Designing a minibinder against a YlbF family regulator

The binder covers a helical face of a YlbF family regulator from Planctomycetota, where aromatic and aliphatic side chains lie among polar and charged ones. The starting design has 71 residues in three helices. All structures and binding outcomes here are predicted by computation, and none has been measured in a laboratory.

Target sequence: MDDIVALAERLGKAIAASPQAAKLNAARKALEAEAETAQLLKDYNAQARKIAQLEDQQKPVEVQDKHKLEELHNRLAASQTFKSFTIAQVEYVDLMRKVNQAISRNIGEADRTRQPPAPA

Starting design: MSEEEEEVLEMITYRNMLDLYEELEERGEGGASIEAYREILREFRETFDRKGPKYFTPEEIERFRRFFRRR

In silico complex, binder last:
């Protein structure tokens, strides 16, 4: 029990020290430092929720509402900081997928259906 | 950032991953990079089914559903 937890703590430290974690942390800090991008994310969320609420209420979504959402998205997509953050997140998630796959291979279950245990 | 703002950032980032994936596909680029995007987006399907309607417009939902229908 304690050995398993100790190994998990060492794995967590290794992940935190990884280049992928460092790149994601730096990209997140850069994103948070750009007030314009942070405001764009808030504006995008508000506009997307407005459209979703109109659809849920079966009210018309006007062409201007859709154009505003597209403009907000285009401004976000033009942000090199947001693009860099997205790329860094893909790399970090890919690392975590590989870690989880390595764990699952050694437990013998997570991604497979109804197979017999392998003999030791 | 608040917890709600962090969740919005996460969900919008997956939407941006779809955009970047579509750019790579349109340019005909292949290799490990586009495959990572594809696999991550495929694995997002379960989260999308639970949370997507709260964070995405109907048009964005249809874009994700079109991606998930592809073989």
């Amino acid at each position: 029990m304690d050995d398993i937890v100790a190994l998990a703590e060492r794995l967590g430290k290794a992940i935190a020290a990884s280049p992928q974690a460092a790149k994601l942390n730096a990209a997140r800090k850069a994103l948070e430092a750009e007030a314009e991008t942070a405001q764009l994310l808030k504006d995008y969320n508000a506009q997307a929720r407005k459209i979703a609420q109109l659809e849920d209420q079966q009210k018309p979504v006007e062409v201007q509402d859709k154009h505003k959402l597209e403009e907000l998205h285009n401004r976000l997509a033009a942000s090199q900081t947001f693009k860099s953050f997205t790329i860094a997140q893909v790399e970090y998630v890919d690392l975590m997928r590989k870690v989880n796959q390595a764990i699952s291979r050694n437990i013998g279950e997570a991604d497979r259906t109804r197979q017999p245990p392998a003999p030791a | 950032m608040s917890e709600e703002e962090e969740e919005v950032l996460e969900m919008i980032t997956y939407r941006n991953m779809l955009d970047l994936y579509e750019e790579l596909e349109e340019r005909g680029e292949g290799g490990a990079s586009i495959e990572a995007y594809r696999e991550i987006l495929r694995e997002f399907r379960e989260t999308f089914d639970r949370k997507g309607p709260k964070y995405f417009t109907p048009e964005e939902i249809e874009r994700f559903r079109r991606f998930f229908r592809r073989r």

Each step makes its substitutions in the binder that is the running best and is compared with it.

Step 1. R15A, in helix 1, makes the design more likely to bind, by the model. The arginine lay against target H73, which alanine hardly reaches, and binder E60 gains a hydrogen bond to that histidine. The new bond may account for the improvement. R15A is carried forward.

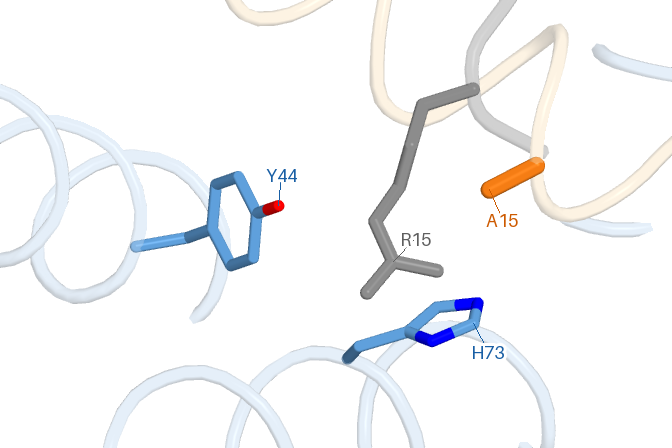
R15A beside target Y44 and H73, with the old side chain gray, the new one orange and target residues blue. Only one of the repeated predictions is pictured each time, with dashes for its possible hydrogen bonds; the text counts only contacts that most of the models share.

Step 2. V8I, A15R and L20I, all in helix 1, lower the modelled chance of binding. Position 8 keeps target N45 but loses Y44, and position 20 nearly lets go of target T86. R15 forms a salt bridge with target E70, while binder E6 loses one with target R28. The lost contacts may outweigh the gain, and the set is dropped.

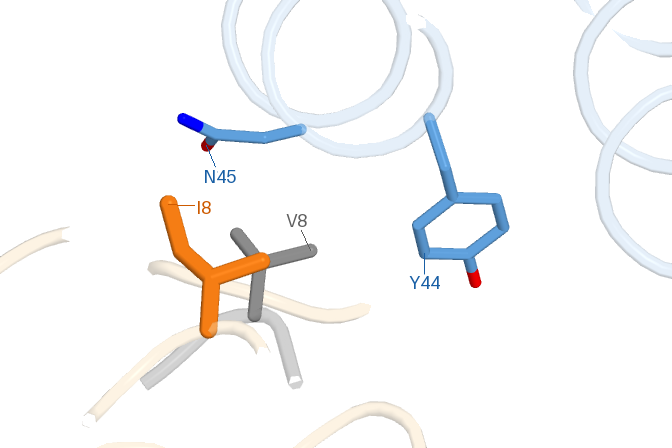
V8I with target Y44 and N45.

Step 3. With I12L, A15R, A36K and E39R, the model finds binding more likely. The pose shifts, and L12 adds target L76 to its contacts with Y44, H73 and F82. Leucine branches farther from the backbone than isoleucine, which may suit this largely hydrophobic patch. R15 rests on target H73 again. In helix 2, K36 forms a salt bridge with target D94, while position 39 loses target R97. All four are kept, with none individually credited.

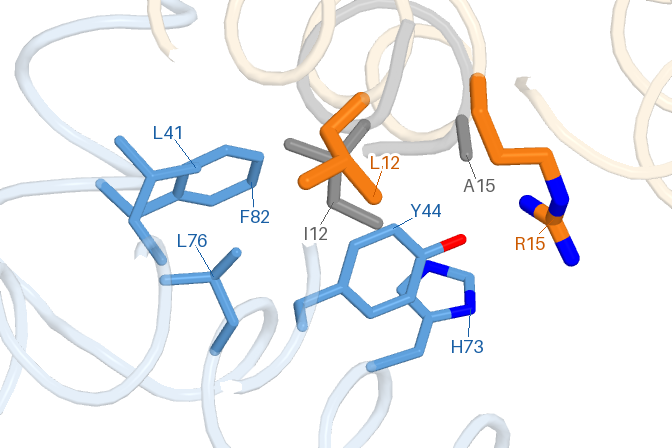
I12L and A15R with target L41, Y44, H73, L76 and F82.

Step 4. E5L, E6D, R15F and M17W leave the design far less likely to bind, by the model. It yields no reliable pose, so the new contacts are unknown. E5 had paired with target K42, R15 had touched target H73, and M17 had lain across target T86, Q89 and V90. Losing a charge pair or crowding the interface with large rings could be responsible. None is kept.

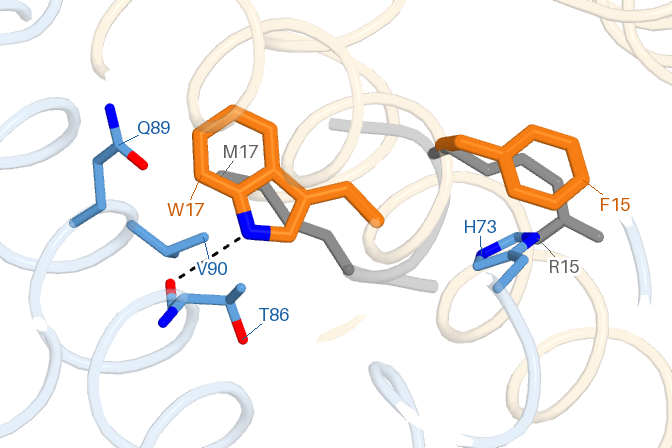
M17W and R15F with target H73, T86, Q89 and V90.

Step 5. V8I, T13I and K54R raise the predicted likelihood of binding. In a shifted pose, I8 extends from target Y44 and N45 to A48 and R49, and I13 extends from target F82 and F85 to T86 and Q89. Both offer more nonpolar surface, which plausibly fills the interface better. Position 54 gives up a hydrogen bond to target N45 for salt bridges with E55 and D56, and binder N16 regains a hydrogen bond to target T86. All three carry forward. V8I also appeared in step 2, so its effect cannot be read from either group alone.

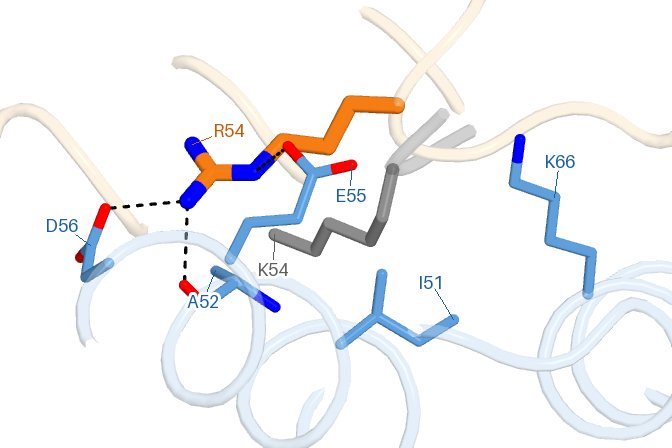
K54R with target I51, A52, E55, D56 and K66, the old binder laid onto the new pose.

Step 6. E4R produces a design that the model considers more likely to bind. Near the start of helix 1, the glutamate paired with target R49 but sat close to the like charge of D56. Arginine forms a salt bridge with target D56 and lies against A52, apparently turning a repulsion into an attraction. Binder N16 also settles against target H73. This design becomes the running best.

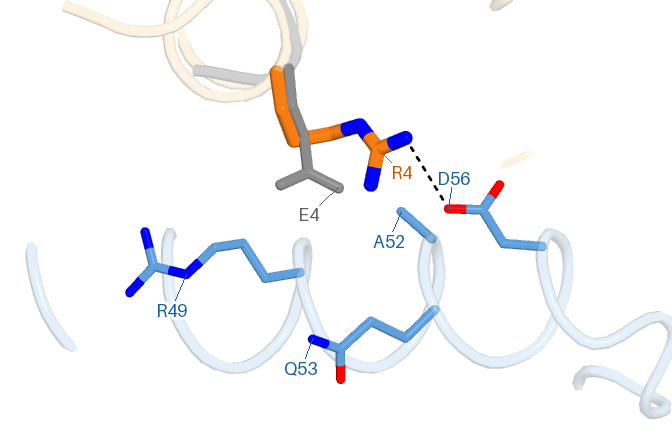
E4R with target R49, A52, Q53 and D56.

Step 7. After Y14I, M17S, E59V and E60Q, binding is less likely in the model. I14 loses target V90, and the small S17 loses T86 and only grazes V90. V59 has no stable contact. Q60 replaces a like-charge approach to target E70 with a hydrogen bond, but thinner packing along helix 1 may cost more. The set is discarded.

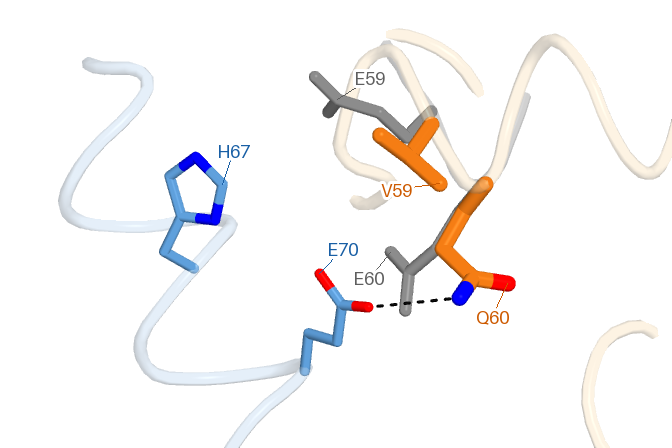
E60Q and E59V with target H67 and E70.

Step 8. T47D, E59S and F68Y make predicted binding far less likely. Positions 47 and 68 have no lasting target contact before or after, and position 59 merely brushes target E70 instead of H67. Elsewhere, binder L12 loses target L76, and I13 loses target F82 and F85. The effect seems indirect, and the local contacts do not explain it. The running best stands.

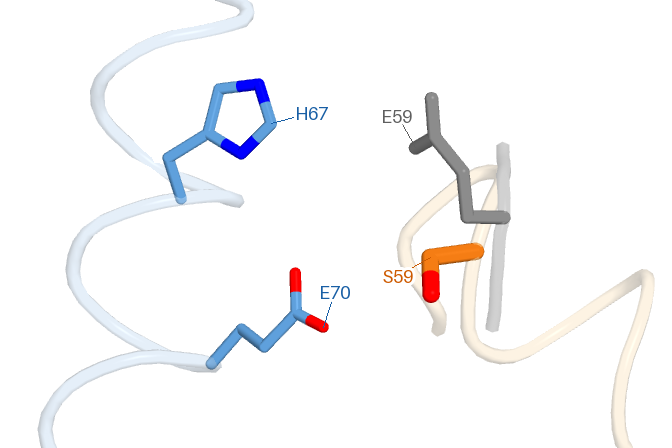
E59S with target H67 and E70.

Step 9. Y14G, R15N and N16Q sharply reduce the modelled chance of binding. No dependable pose emerges. These neighbors had engaged target V90, H73, F82 and T86, with N16 hydrogen bonding to both H73 and T86. Glycine may destabilize helix 1, and the longer glutamine may misplace the amide. All three are dropped.

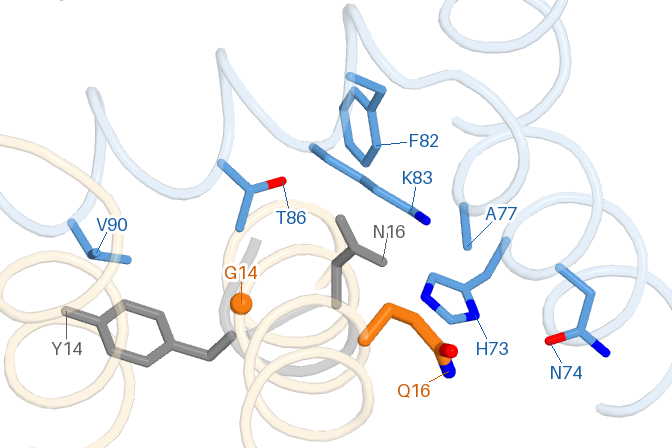
N16Q and Y14G with target H73, N74, A77, F82, K83, T86 and V90, the variant laid onto the earlier design's pose.

Step 10. E60V, in helix 3, is far less likely to bind, by the model. The glutamate lay against target E70 despite their like charges, yet with valine the complex cannot be placed with confidence. The earlier contacts do not explain so large a loss from this single change. E60 stays.

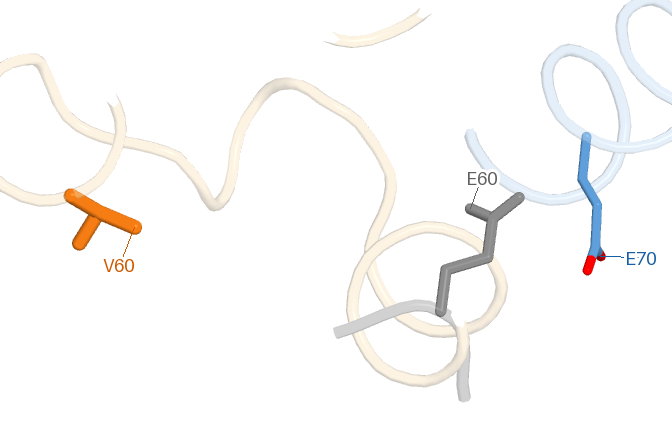
E60V with target E70, the variant laid onto the earlier design's pose.

Step 11. With R4A, K36I, E43V and F56Y, the computed prospect of binding falls steeply. The first three remove salt bridges to target D56, E91 and R97, respectively, although I36 touches target D94. In the binder's loop, position 56 loses its backbone hydrogen bond to target K66. Stripping polar anchors from both ends of the site is a plausible cause, and the set is rejected.

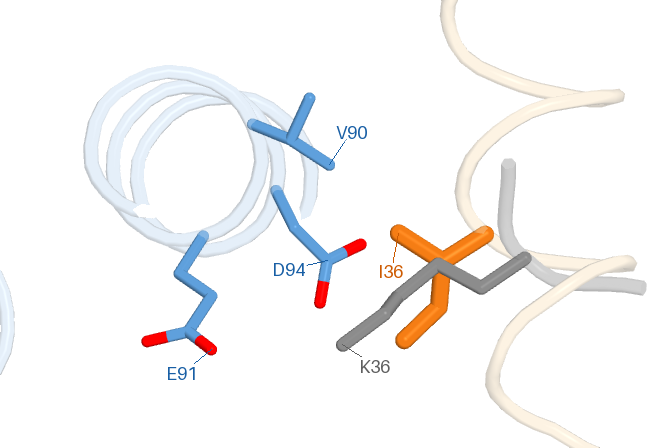
K36I with target V90, E91 and D94.

Step 12. N16S makes the design much less likely to bind in the model. Serine keeps the hydrogen bond to target H73 and still touches T86, but loses the bond to T86 and the packing against H73 and F82. It is probably too short to span the site as the asparagine amide does. N16 is retained.

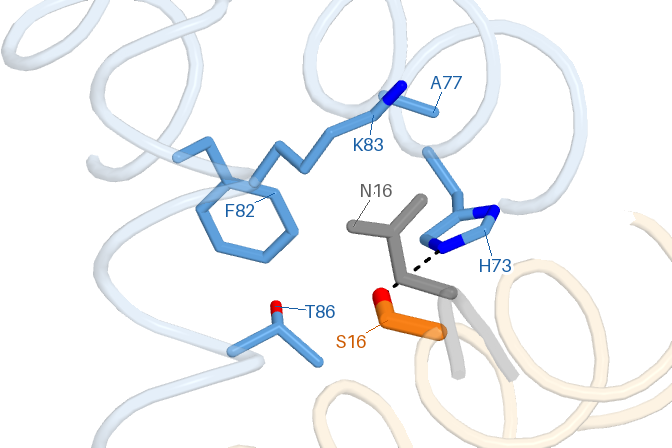
N16S with target H73, A77, F82, K83 and T86.

Step 13. R4I, R54P, F56E and E60K give a design far less likely to bind, according to the model. The pose shifts, and the salt bridges to target D56 and E55 disappear. I4 lies on target R49, P54 meets P116 in the target's tail, and binder E56 and K60 hold no stable contact. Proline may also distort the end of helix 2. Nothing carries forward.

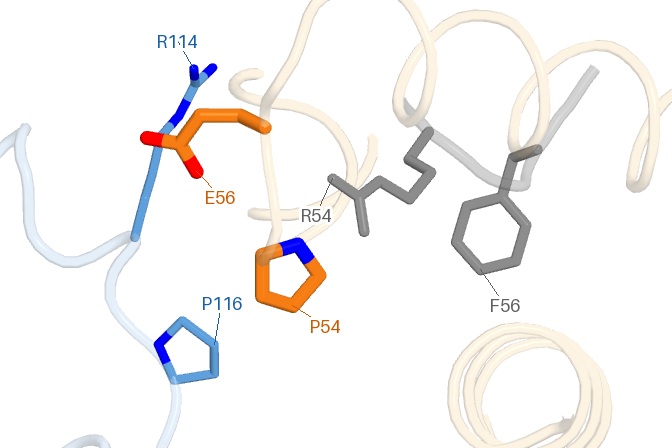
R54P and F56E with target R114 and P116, the old binder laid onto the new pose.

Step 14. Under L12M, Y14F, R39E and R54Y, modelled binding becomes far less likely. M12 keeps target Y44 and F82 but trades H73 and L76 for L41, and F14 loses target V90. Positions 39 and 54 give up their salt bridges to target D94 and E55. Both central packing and charge pairing suffer, so either could be the cause. The running best is unchanged.

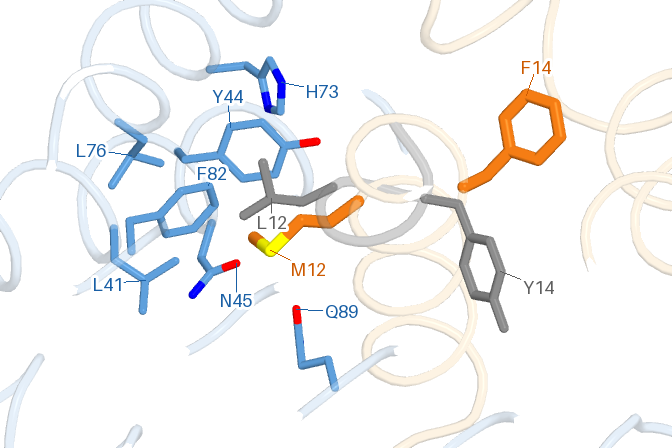
L12M and Y14F with target L41, Y44, N45, H73, L76, F82 and Q89.

Step 15. R4E, Y14F, E43Q and E60R are together less likely to bind, by the model. The binder adopts a different pose, with E4 pairing with target R49 instead of D56. F14 loses target V90, while Q43 and R60 leave target R97 and E70 and only skim the target's tail. The decline agrees with step 6, though position 4 is not isolated here. The set is not kept.

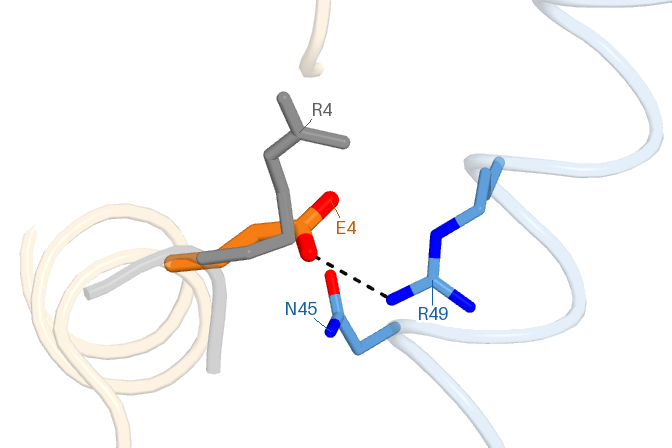
R4E with target N45 and R49, the old binder laid onto the new pose.

Step 16. R4F, L12I, E43D and Y55E greatly lower the predicted likelihood of binding. The model finds no trustworthy pose. Phenylalanine cannot form a salt bridge with target D56, and the shorter aspartate may not reach target R97. L12I reverses a change from step 3, and Y55E puts a charge where a ring lay on target A48 and L69. Any of these could contribute, and all are dropped.

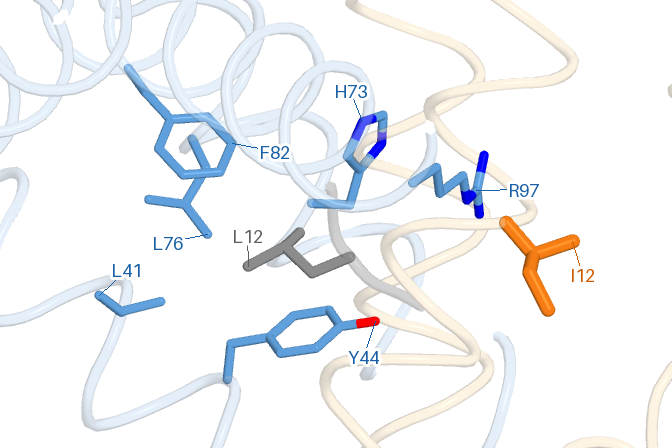
L12I with target L41, Y44, H73, L76, F82 and R97, the variant laid onto the earlier design's pose.

The best design overall comes from step 6 and differs from the start by E4R, V8I, I12L, T13I, A36K, E39R and K54R. By the model it is far more likely to bind than the start, and its interface is predicted with confidence.

Final design: MSEREEEILEMLIYRNMLDLYEELEERGEGGASIEKYRRILREFRETFDRKGPRYFTPEEIERFRRFFRRR

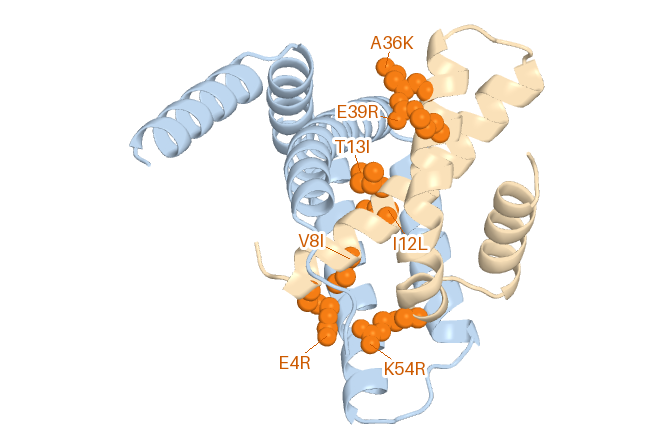
The whole final complex, with the target pale blue, the binder pale orange and side chains that differ from the start as orange spheres.

The predictions favor a binder whose first helix lays aliphatic side chains along the target: I8 on target Y44 and A48, L12 among target Y44, H73, L76 and F82, and I13 on target F82 and F85. Binder Y14, M17 and L20 extend this cover over target T86, I87 and V90. Around it, the predictions favor complementary charges, with binder R4 and R54 facing target D56 and E55, K36 and R39 facing target E91 and D94, and E43 facing target R97.

Single substitutions give the firmest support, favoring arginine over glutamate at binder position 4, asparagine over serine at 16, where it bridges target H73 and T86, and glutamate over valine at 60. Position 15 appears to accept either alanine or arginine, and the remaining preferences are inferred from grouped changes and contacts. The predictions argue against shortening N16, thinning the packing of helix 1, removing several salt bridges together, or assuming that a residue with little target contact is free to change.